Designing a minibinder for a bacterial TPR domain protein

The binder covers a mostly helical surface of the target, a bacterial TPR domain protein. Nonpolar side chains make up much of this patch, with charged residues among them and a loop along one edge.

Target sequence: MAETSEISGSLIPLARREAMILLEAGYLWLDMGQFDKAREVFAGAVVLMPRSEVPQLAMGSLEFAQGRHDKALQAYRAAQRLAPQSALPRAHVGEALLFMGKVPEALKELKAAMELEPEGDGARLAQSLLEAKEAGALPPPSARR

Starting binder, 81 residues: MKMSKKEKKKILKKALKLHLIIAKLARKLADSDDSGKSESLIKSIEKLLKVALDIVDKFGKNKDYVDEDEFDKIFEEVFKD

Co-folded model of the target and the binder:
Amino acid sequence: MAETSEISGSLIPLARREAMILLEAGYLWLDMGQFDKAREVFAGAVVLMPRSEVPQLAMGSLEFAQGRHDKALQAYRAAQRLAPQSALPRAHVGEALLFMGKVPEALKELKAAMELEPEGDGARLAQSLLEAKEAGALPPPSARR
Amino acid sequence: MKMSKKEKKKILKKALKLHLIIAKLARKLADSDDSGKSESLIKSIEKLLKVALDIVDKFGKNKDYVDEDEFDKIFEEVFKD
Repeated sequence: MAETSEISGSLIPLARREAMILLEAGYLWLDMGQFDKAREVFAGAVVLMPRSEVPQLAMGSLEFAQGRHDKALQAYRAAQRLAPQSALPRAHVGEALLFMGKVPEALKELKAAMELEPEGDGARLAQSLLEAKEAGALPPPSARR
Repeated sequence: MKMSKKEKKKILKKALKLHLIIAKLARKLADSDDSGKSESLIKSIEKLLKVALDIVDKFGKNKDYVDEDEFDKIFEEVFKD
């Protein structure tokens, strides 16, 4: 973990389009259900973009898609630390907590996301999750073990 | 000079596999303690990122733009141990 950050953080500036295409490739593997391949791409993206929250959000989405909500939470919190003023990581933290059954904590995070960027994608995600919870439309929390 | 759907899918699949190679090299770079190996890995990653960009730019314009022999050579070089 420390070894990865130590070497990669200084060596390769990525153009914006190069970064976007790399992440899109990871999401395509994920959409095809190829979780190991998606993980490999996103792990490489973390190495190549260590100061960006975006690869960490992608890793979180990968873990969330597999029902690994505790590991998704870890990745989303890493994204939040990298971009503390961005609503999207915070909304995803709230999402993971909600699916883990940690409702009071989740509500705090979702409301904070809406306050950070009321017109952004993070606020829209948070609003949708709150509405789904209130309507009883969310699946029950995963087996808490 | 338009590619068929089958040819487009084949090239897209190679582009996806190219990004697996890029990611694998990036992780090797992160584990490298040798400055000579690190510099070689950086040059390889930069080259492959340019190839990936070129594929995507030309794929979106429906032009023949990927030399399959060159592309296959890159894949073989990285996946062949």

The binder's helix 1 lies against target residues including A25, W29, V41 and V47, while its helix 2 meets the loop around I12 and the helical stretch around R17. All structures and effects on binding described here come from computation, with no experiment behind them. Every substitution is in the binder, and each variant is built on and compared with the reference, the best design up to that point.

1. What does A15W/D33T, in helix 1 and a loop, do to the starting design? Prediction: The pair is expected to help, and the variant becomes the reference. A15 has no lasting contact, whereas W15 lays its large ring against the target's I21 and A25. Position 33 stays off the target. Binder I45 also gains target L48, while binder V56 loses target I21. Covering more nonpolar surface with tryptophan is the likely benefit, although neither substitution is tested alone.

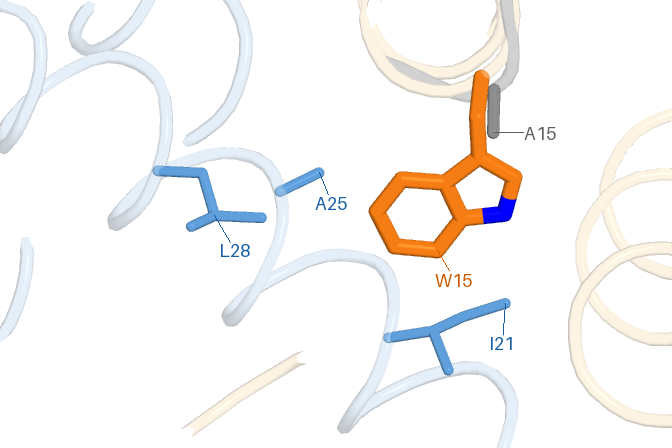
A15W beside target I21, A25 and L28, with the old side chain gray, the new one orange and target residues blue. Throughout, dashed lines are the polar contacts of just the one model drawn; only those that persist from model to model count as bonds in the text.

2. How does L20Y/E46M, with one substitution each in helices 1 and 2, compare? Prediction: It is predicted to diminish binding sharply, and no reliable bound arrangement emerges. In the reference, L20 nestles among the target's W29, K37, E40 and V41, while E46 only grazes the target loop. Tyrosine may be too bulky for the leucine's space.

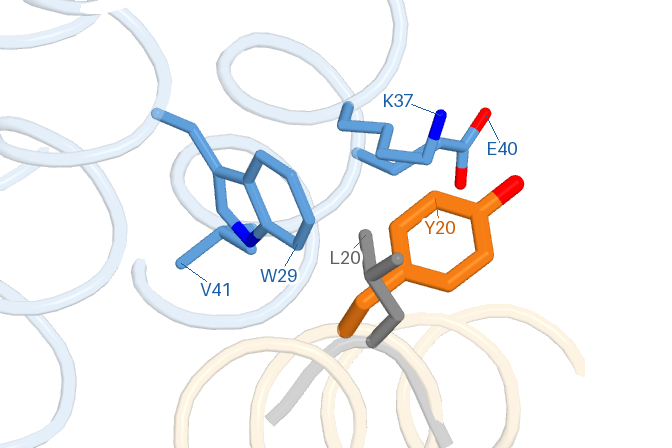
L20Y with target W29, K37, E40 and V41.

3. What follows from A23M/L53R, in the same two helices? Prediction: These substitutions are expected to hurt badly, leaving the binder's placement uncertain. A23 normally sits against the target's E40 and V41, where methionine may lack room. L53 rests on the target's R17, E18 and I21, so arginine would bring a positive charge close to another. Either could be responsible.

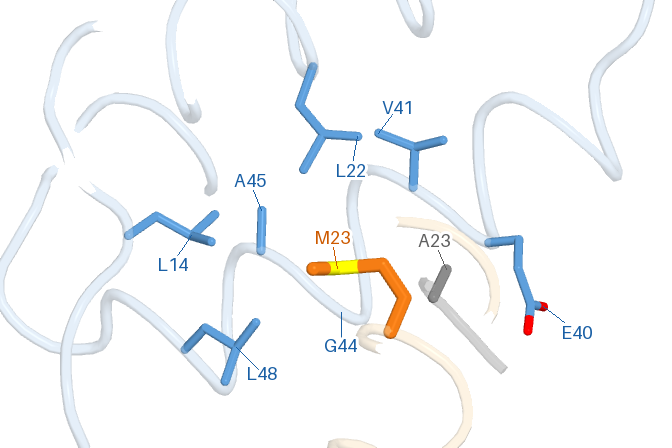
A23M amid target residues including L22, E40, V41 and G44.

4. Does R27V/E70I, in helices 1 and 3, alter binding? Prediction: It is predicted to diminish binding. R27 brushes the target's A43, V27 has no regular partner, and position 70 stays clear of the target. Binder F75 and F79 pick up target L28 and M32, respectively, but binder A23 loses target E40. Added nonpolar contacts evidently do not guarantee a better design.

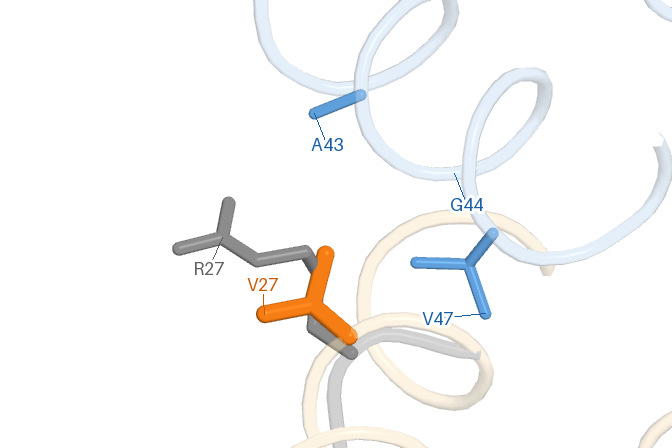
R27V near target A43, G44 and V47.

5. What if L16R/K50R places arginine in both helix 1 and helix 2? Prediction: A large loss of binding is expected, with no dependable model of the complex. L16 lies against the target's A25, L28 and W29 and makes a backbone hydrogen bond with W29; K50 hardly reaches target E18. A charge in the leucine's nonpolar surroundings is a plausible cause, though K50R may contribute.

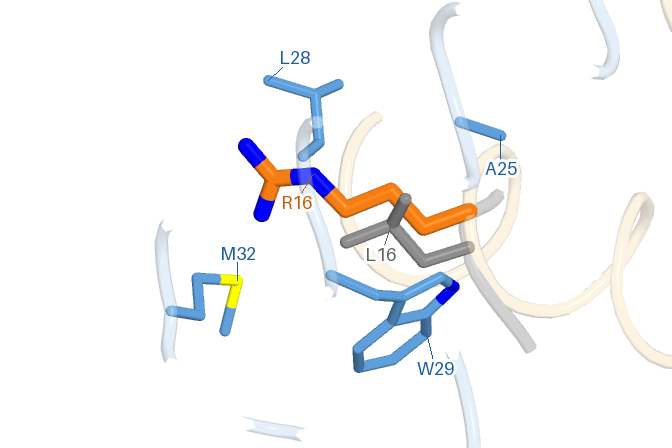
L16R with target A25, L28, W29 and M32.

6. How does the binder fare with aspartates in helices 2 and 3, L53D/E70D? Prediction: The pair is predicted to diminish binding greatly. D53 forms a salt bridge with the target's R17 but gives up the leucine's contacts with E18 and I21. Position 70 remains out of contact. Binder W15 gains target L28, and binder I45 loses target L48. The new charge pair apparently cannot replace the nonpolar packing.

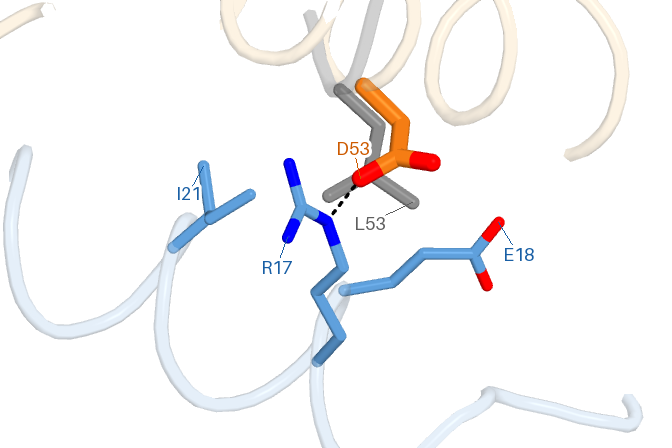
L53D with target R17, E18 and I21.

7. What is the effect of A30F/K50R, in helices 1 and 2? Prediction: It is expected to hurt considerably. F30 meets the target's V47 just as alanine does, so the ring adds bulk without finding another partner. R50 lacks the lysine's faint touch on target E18, and binder I45 slips off target L48. K50R has now appeared in two poor variants, so phenylalanine cannot take sole blame.

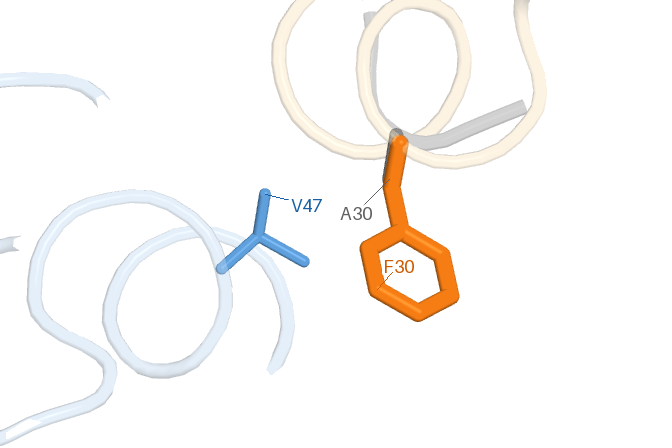
A30F beside target V47.

8. Where does R27I/L29Q, entirely within helix 1, leave the design? Prediction: Binding is predicted to diminish steeply, and the binder cannot be placed with confidence. In this reference, R27 only skims the target's A43 and L29 has no persistent contact, so direct contacts explain little. Glutamine might disturb the binder's own packing.

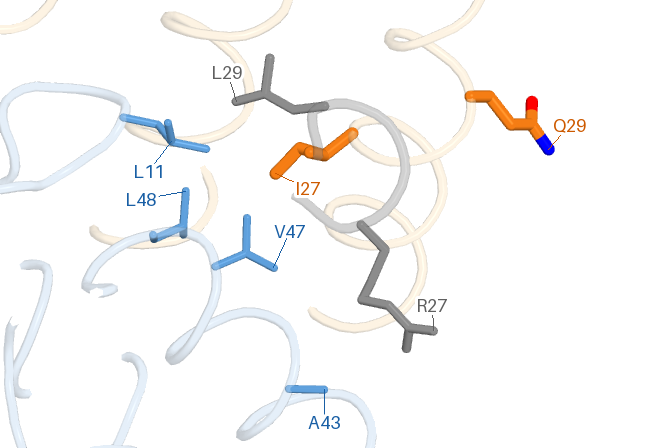
L29Q and R27I near target L11, A43, V47 and L48, with the variant laid onto the earlier design's pose.

9. What happens when L53D in helix 2 is paired with a loop substitution, as L53D/V66I? Prediction: This combination is expected to hurt severely, and it yields no trustworthy complex. V66 is not an interface residue in the reference. Two poor results with different partners point toward D53, which removes a nonpolar contact with the target's I21 and brings negative charge near E18.

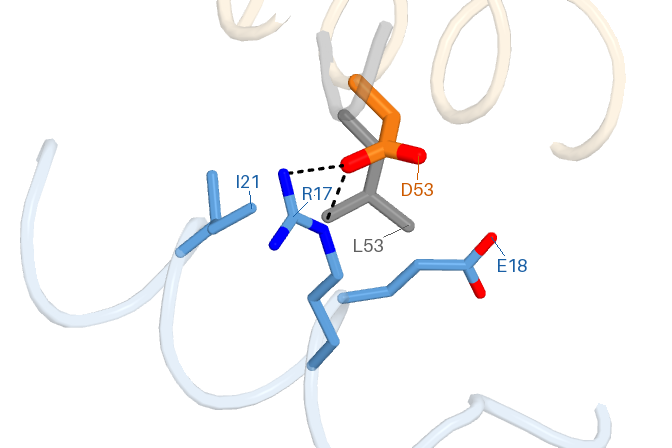
L53D next to target R17, E18 and I21.

10. Does L29M/Y65L, in helices 1 and 2, make a difference? Prediction: It is predicted to diminish binding drastically, with the bound position unresolved. Neither original residue holds a steady contact with the target in the reference, so the interface offers no explanation. One or both may support the binder's fold.

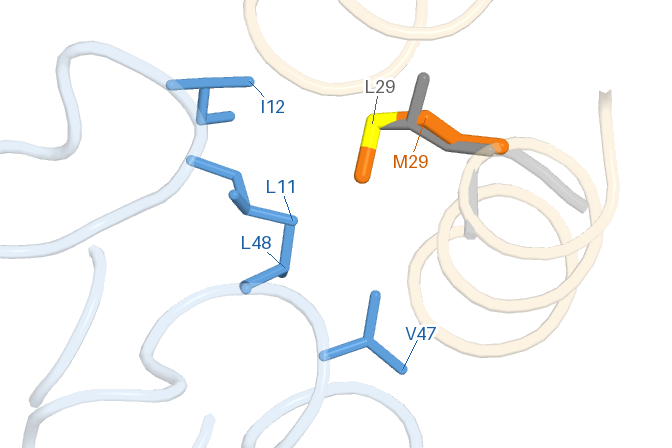
L29M near target L11, I12, V47 and L48.

11. How does L20Y/A26I, enlarging two side chains of helix 1, perform? Prediction: The pair is expected to hurt a great deal. Y20 keeps the target's K37 and E40 but loses W29 and V41, while I26 meets the same G44, V47 and L48 as alanine. The binder shifts, and its I45 leaves target L48. This suggests crowding, consistent with the earlier L20Y variant.

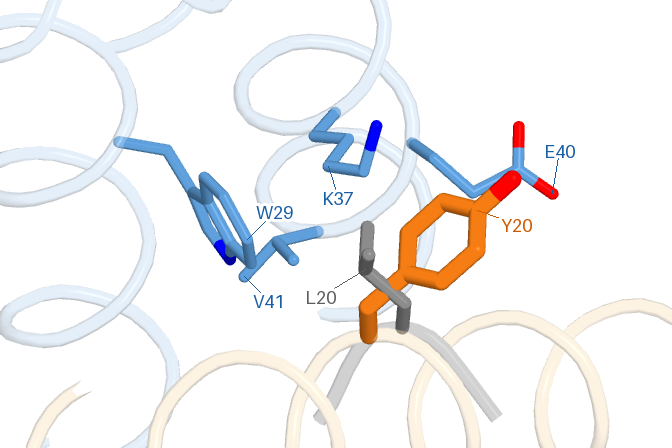
L20Y among target W29, K37, E40 and V41.

12. What comes of adding negative charge to helices 1 and 2 with R27E/N62D? Prediction: Binding is predicted to diminish substantially. E27 loses the arginine's light contact with the target's A43, position 62 stays off the target, and the backbone hydrogen bond between binder L16 and target W29 disappears. Repulsion from target E40 is possible, although the uncharged replacements at position 27 also occur in poorer variants.

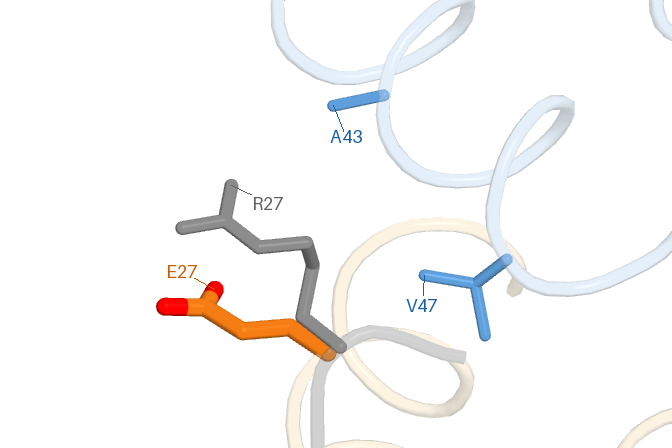
R27E near target A43 and V47.

13. And what of the acidic pair A30E/I74D, in helices 1 and 3? Prediction: Binding is expected to stay about the same, so the reference stands. E30 rests on the target's V47 as alanine does, and position 74 makes no stable contact either way. Position 30 seems to have room for a flexible side chain, perhaps because the charged tip can reach water.

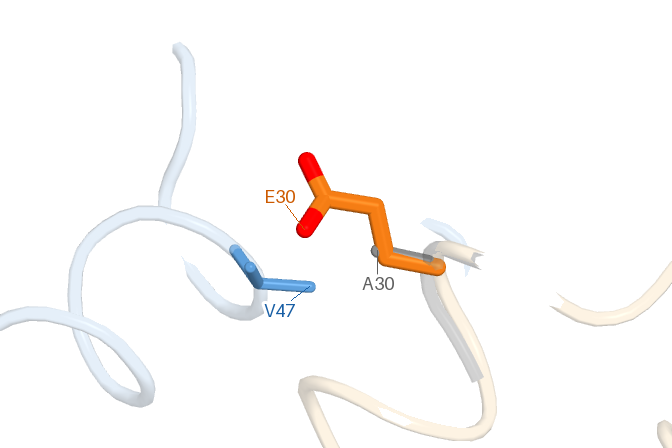
A30E beside target V47.

14. How does H19M/L53G, in helices 1 and 2, affect the complex? Prediction: It is predicted to diminish binding heavily. M19 keeps the histidine's partners, target L22 and A25, and adds I21, which binder V56 also regains. G53, however, trades the leucine's packing for a backbone hydrogen bond to target R17, and binder L16 loses its bond to target W29. Glycine probably leaves a gap and may loosen the helix.

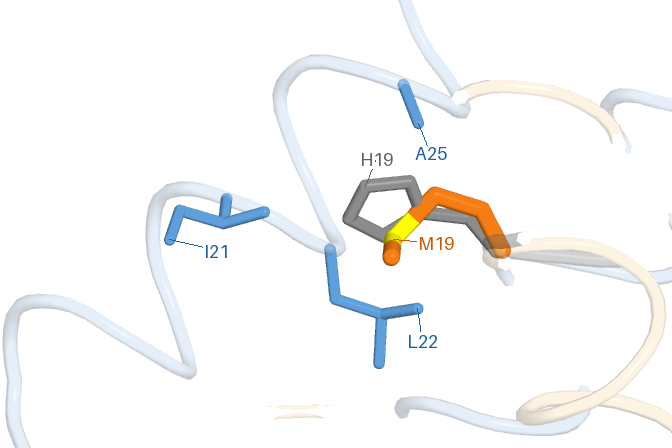
H19M with target I21, L22 and A25.

15. What happens if two leucines in helices 1 and 2 become valines, L20V/L53V? Prediction: The pair is predicted to boost binding, and this variant becomes the reference. V20 retains the target's W29, K37 and E40 but not V41, and V53 keeps only E18. Binder K17, L29 and V56 gain target W29, I12 and I21, respectively. Meanwhile binder A26 loses target G44 and V47, and binder I45 loses target L48. Smaller side chains that remain nonpolar may let the helices settle more favorably, though the two effects cannot be separated.

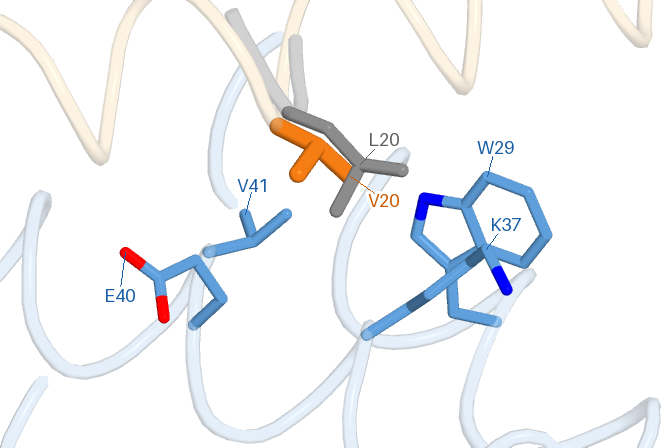
L20V with target W29, K37, E40 and V41.

16. How does I42K/E46Q, both in helix 2, compare with this reference? Prediction: It is expected to help, and both substitutions are carried forward. K42 keeps the isoleucine's contact with the target's I12 but not L11, and Q46, like glutamate, just grazes I12 and P13. Binder L29 loses target I12. The contacts do not explain the gain; a more positive binder might suit the target's acidic residues, such as E18.

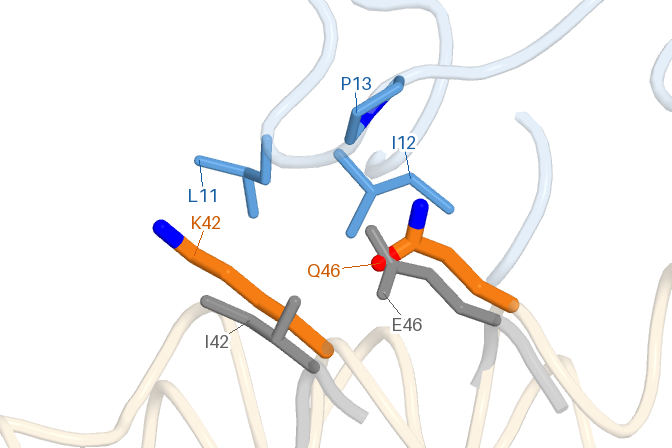
I42K and E46Q beside target L11, I12 and P13.

17. What does exchanging leucine and isoleucine in helices 1 and 2, L16I/I45L, do? Prediction: The exchange is predicted to diminish binding. I16 preserves the target's L28 and W29, including the backbone hydrogen bond, but loses A25. L45 still touches target I12, and binder R27 gains target G44 and V47. Isoleucine branches closer to the backbone and may fit position 16 less well than leucine.

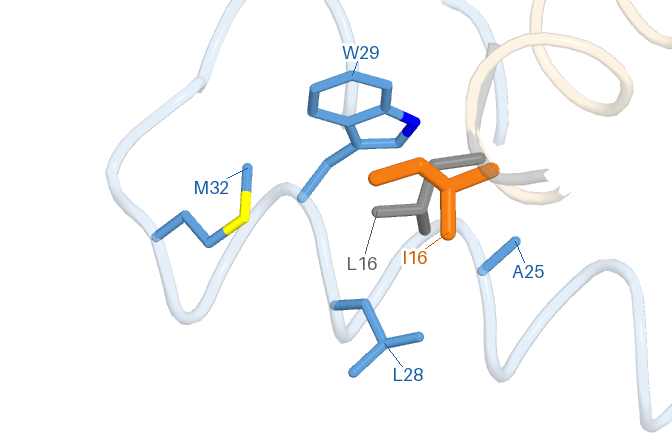
L16I with target A25, L28, W29 and M32.

The best design overall is variant 16, which carries A15W/L20V/D33T/I42K/E46Q/L53V. It is predicted to bind far better than the starting design, and its interface is modelled with confidence.

Final binder: MKMSKKEKKKILKKWLKLHVIIAKLARKLADSTDSGKSESLKKSIQKLLKVAVDIVDKFGKNKDYVDEDEFDKIFEEVFKD

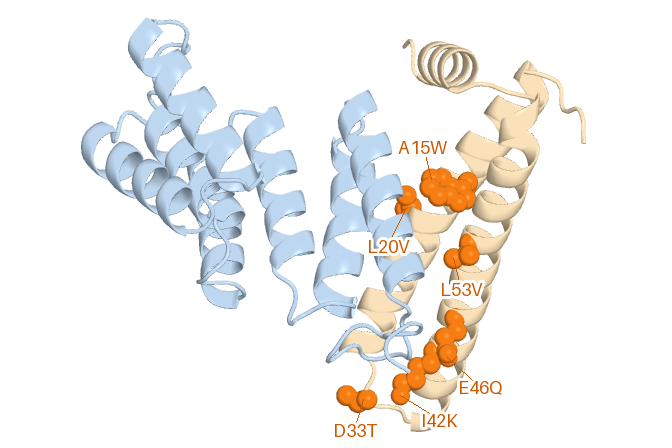
The whole final complex, with the target pale blue, the binder pale orange and side chains that differ from the start as orange spheres.

What does this target want from a binder? Because substitutions come in pairs, single-position preferences are inferences. On helix 1, the predictions favor a large aromatic at position 15 over target I21 and A25, and leucine at 16 against target A25, L28 and W29. They also favor keeping H19 on target L22 and A25, a compact nonpolar residue at 20 beside target W29, and alanines at 23 and 26. Binder R27, which forms a salt bridge with target E40 in the final model, and L29, on target L11, are best retained. Position 30 appears to accept alanine or glutamate.

On helix 2, the predictions favor K42 together with Q46 beside the target loop, and nonpolar I45, L49, V53 and V56 along target I12, L14, E18 and I21. Binder D57 supplies a salt bridge to target R17. They disfavor added bulk at positions 20, 23 and 26, phenylalanine at 30, arginine at 16 or 50, and a charge or glycine at 53. Overall, they favor well-fitted nonpolar side chains over simply accumulating contacts.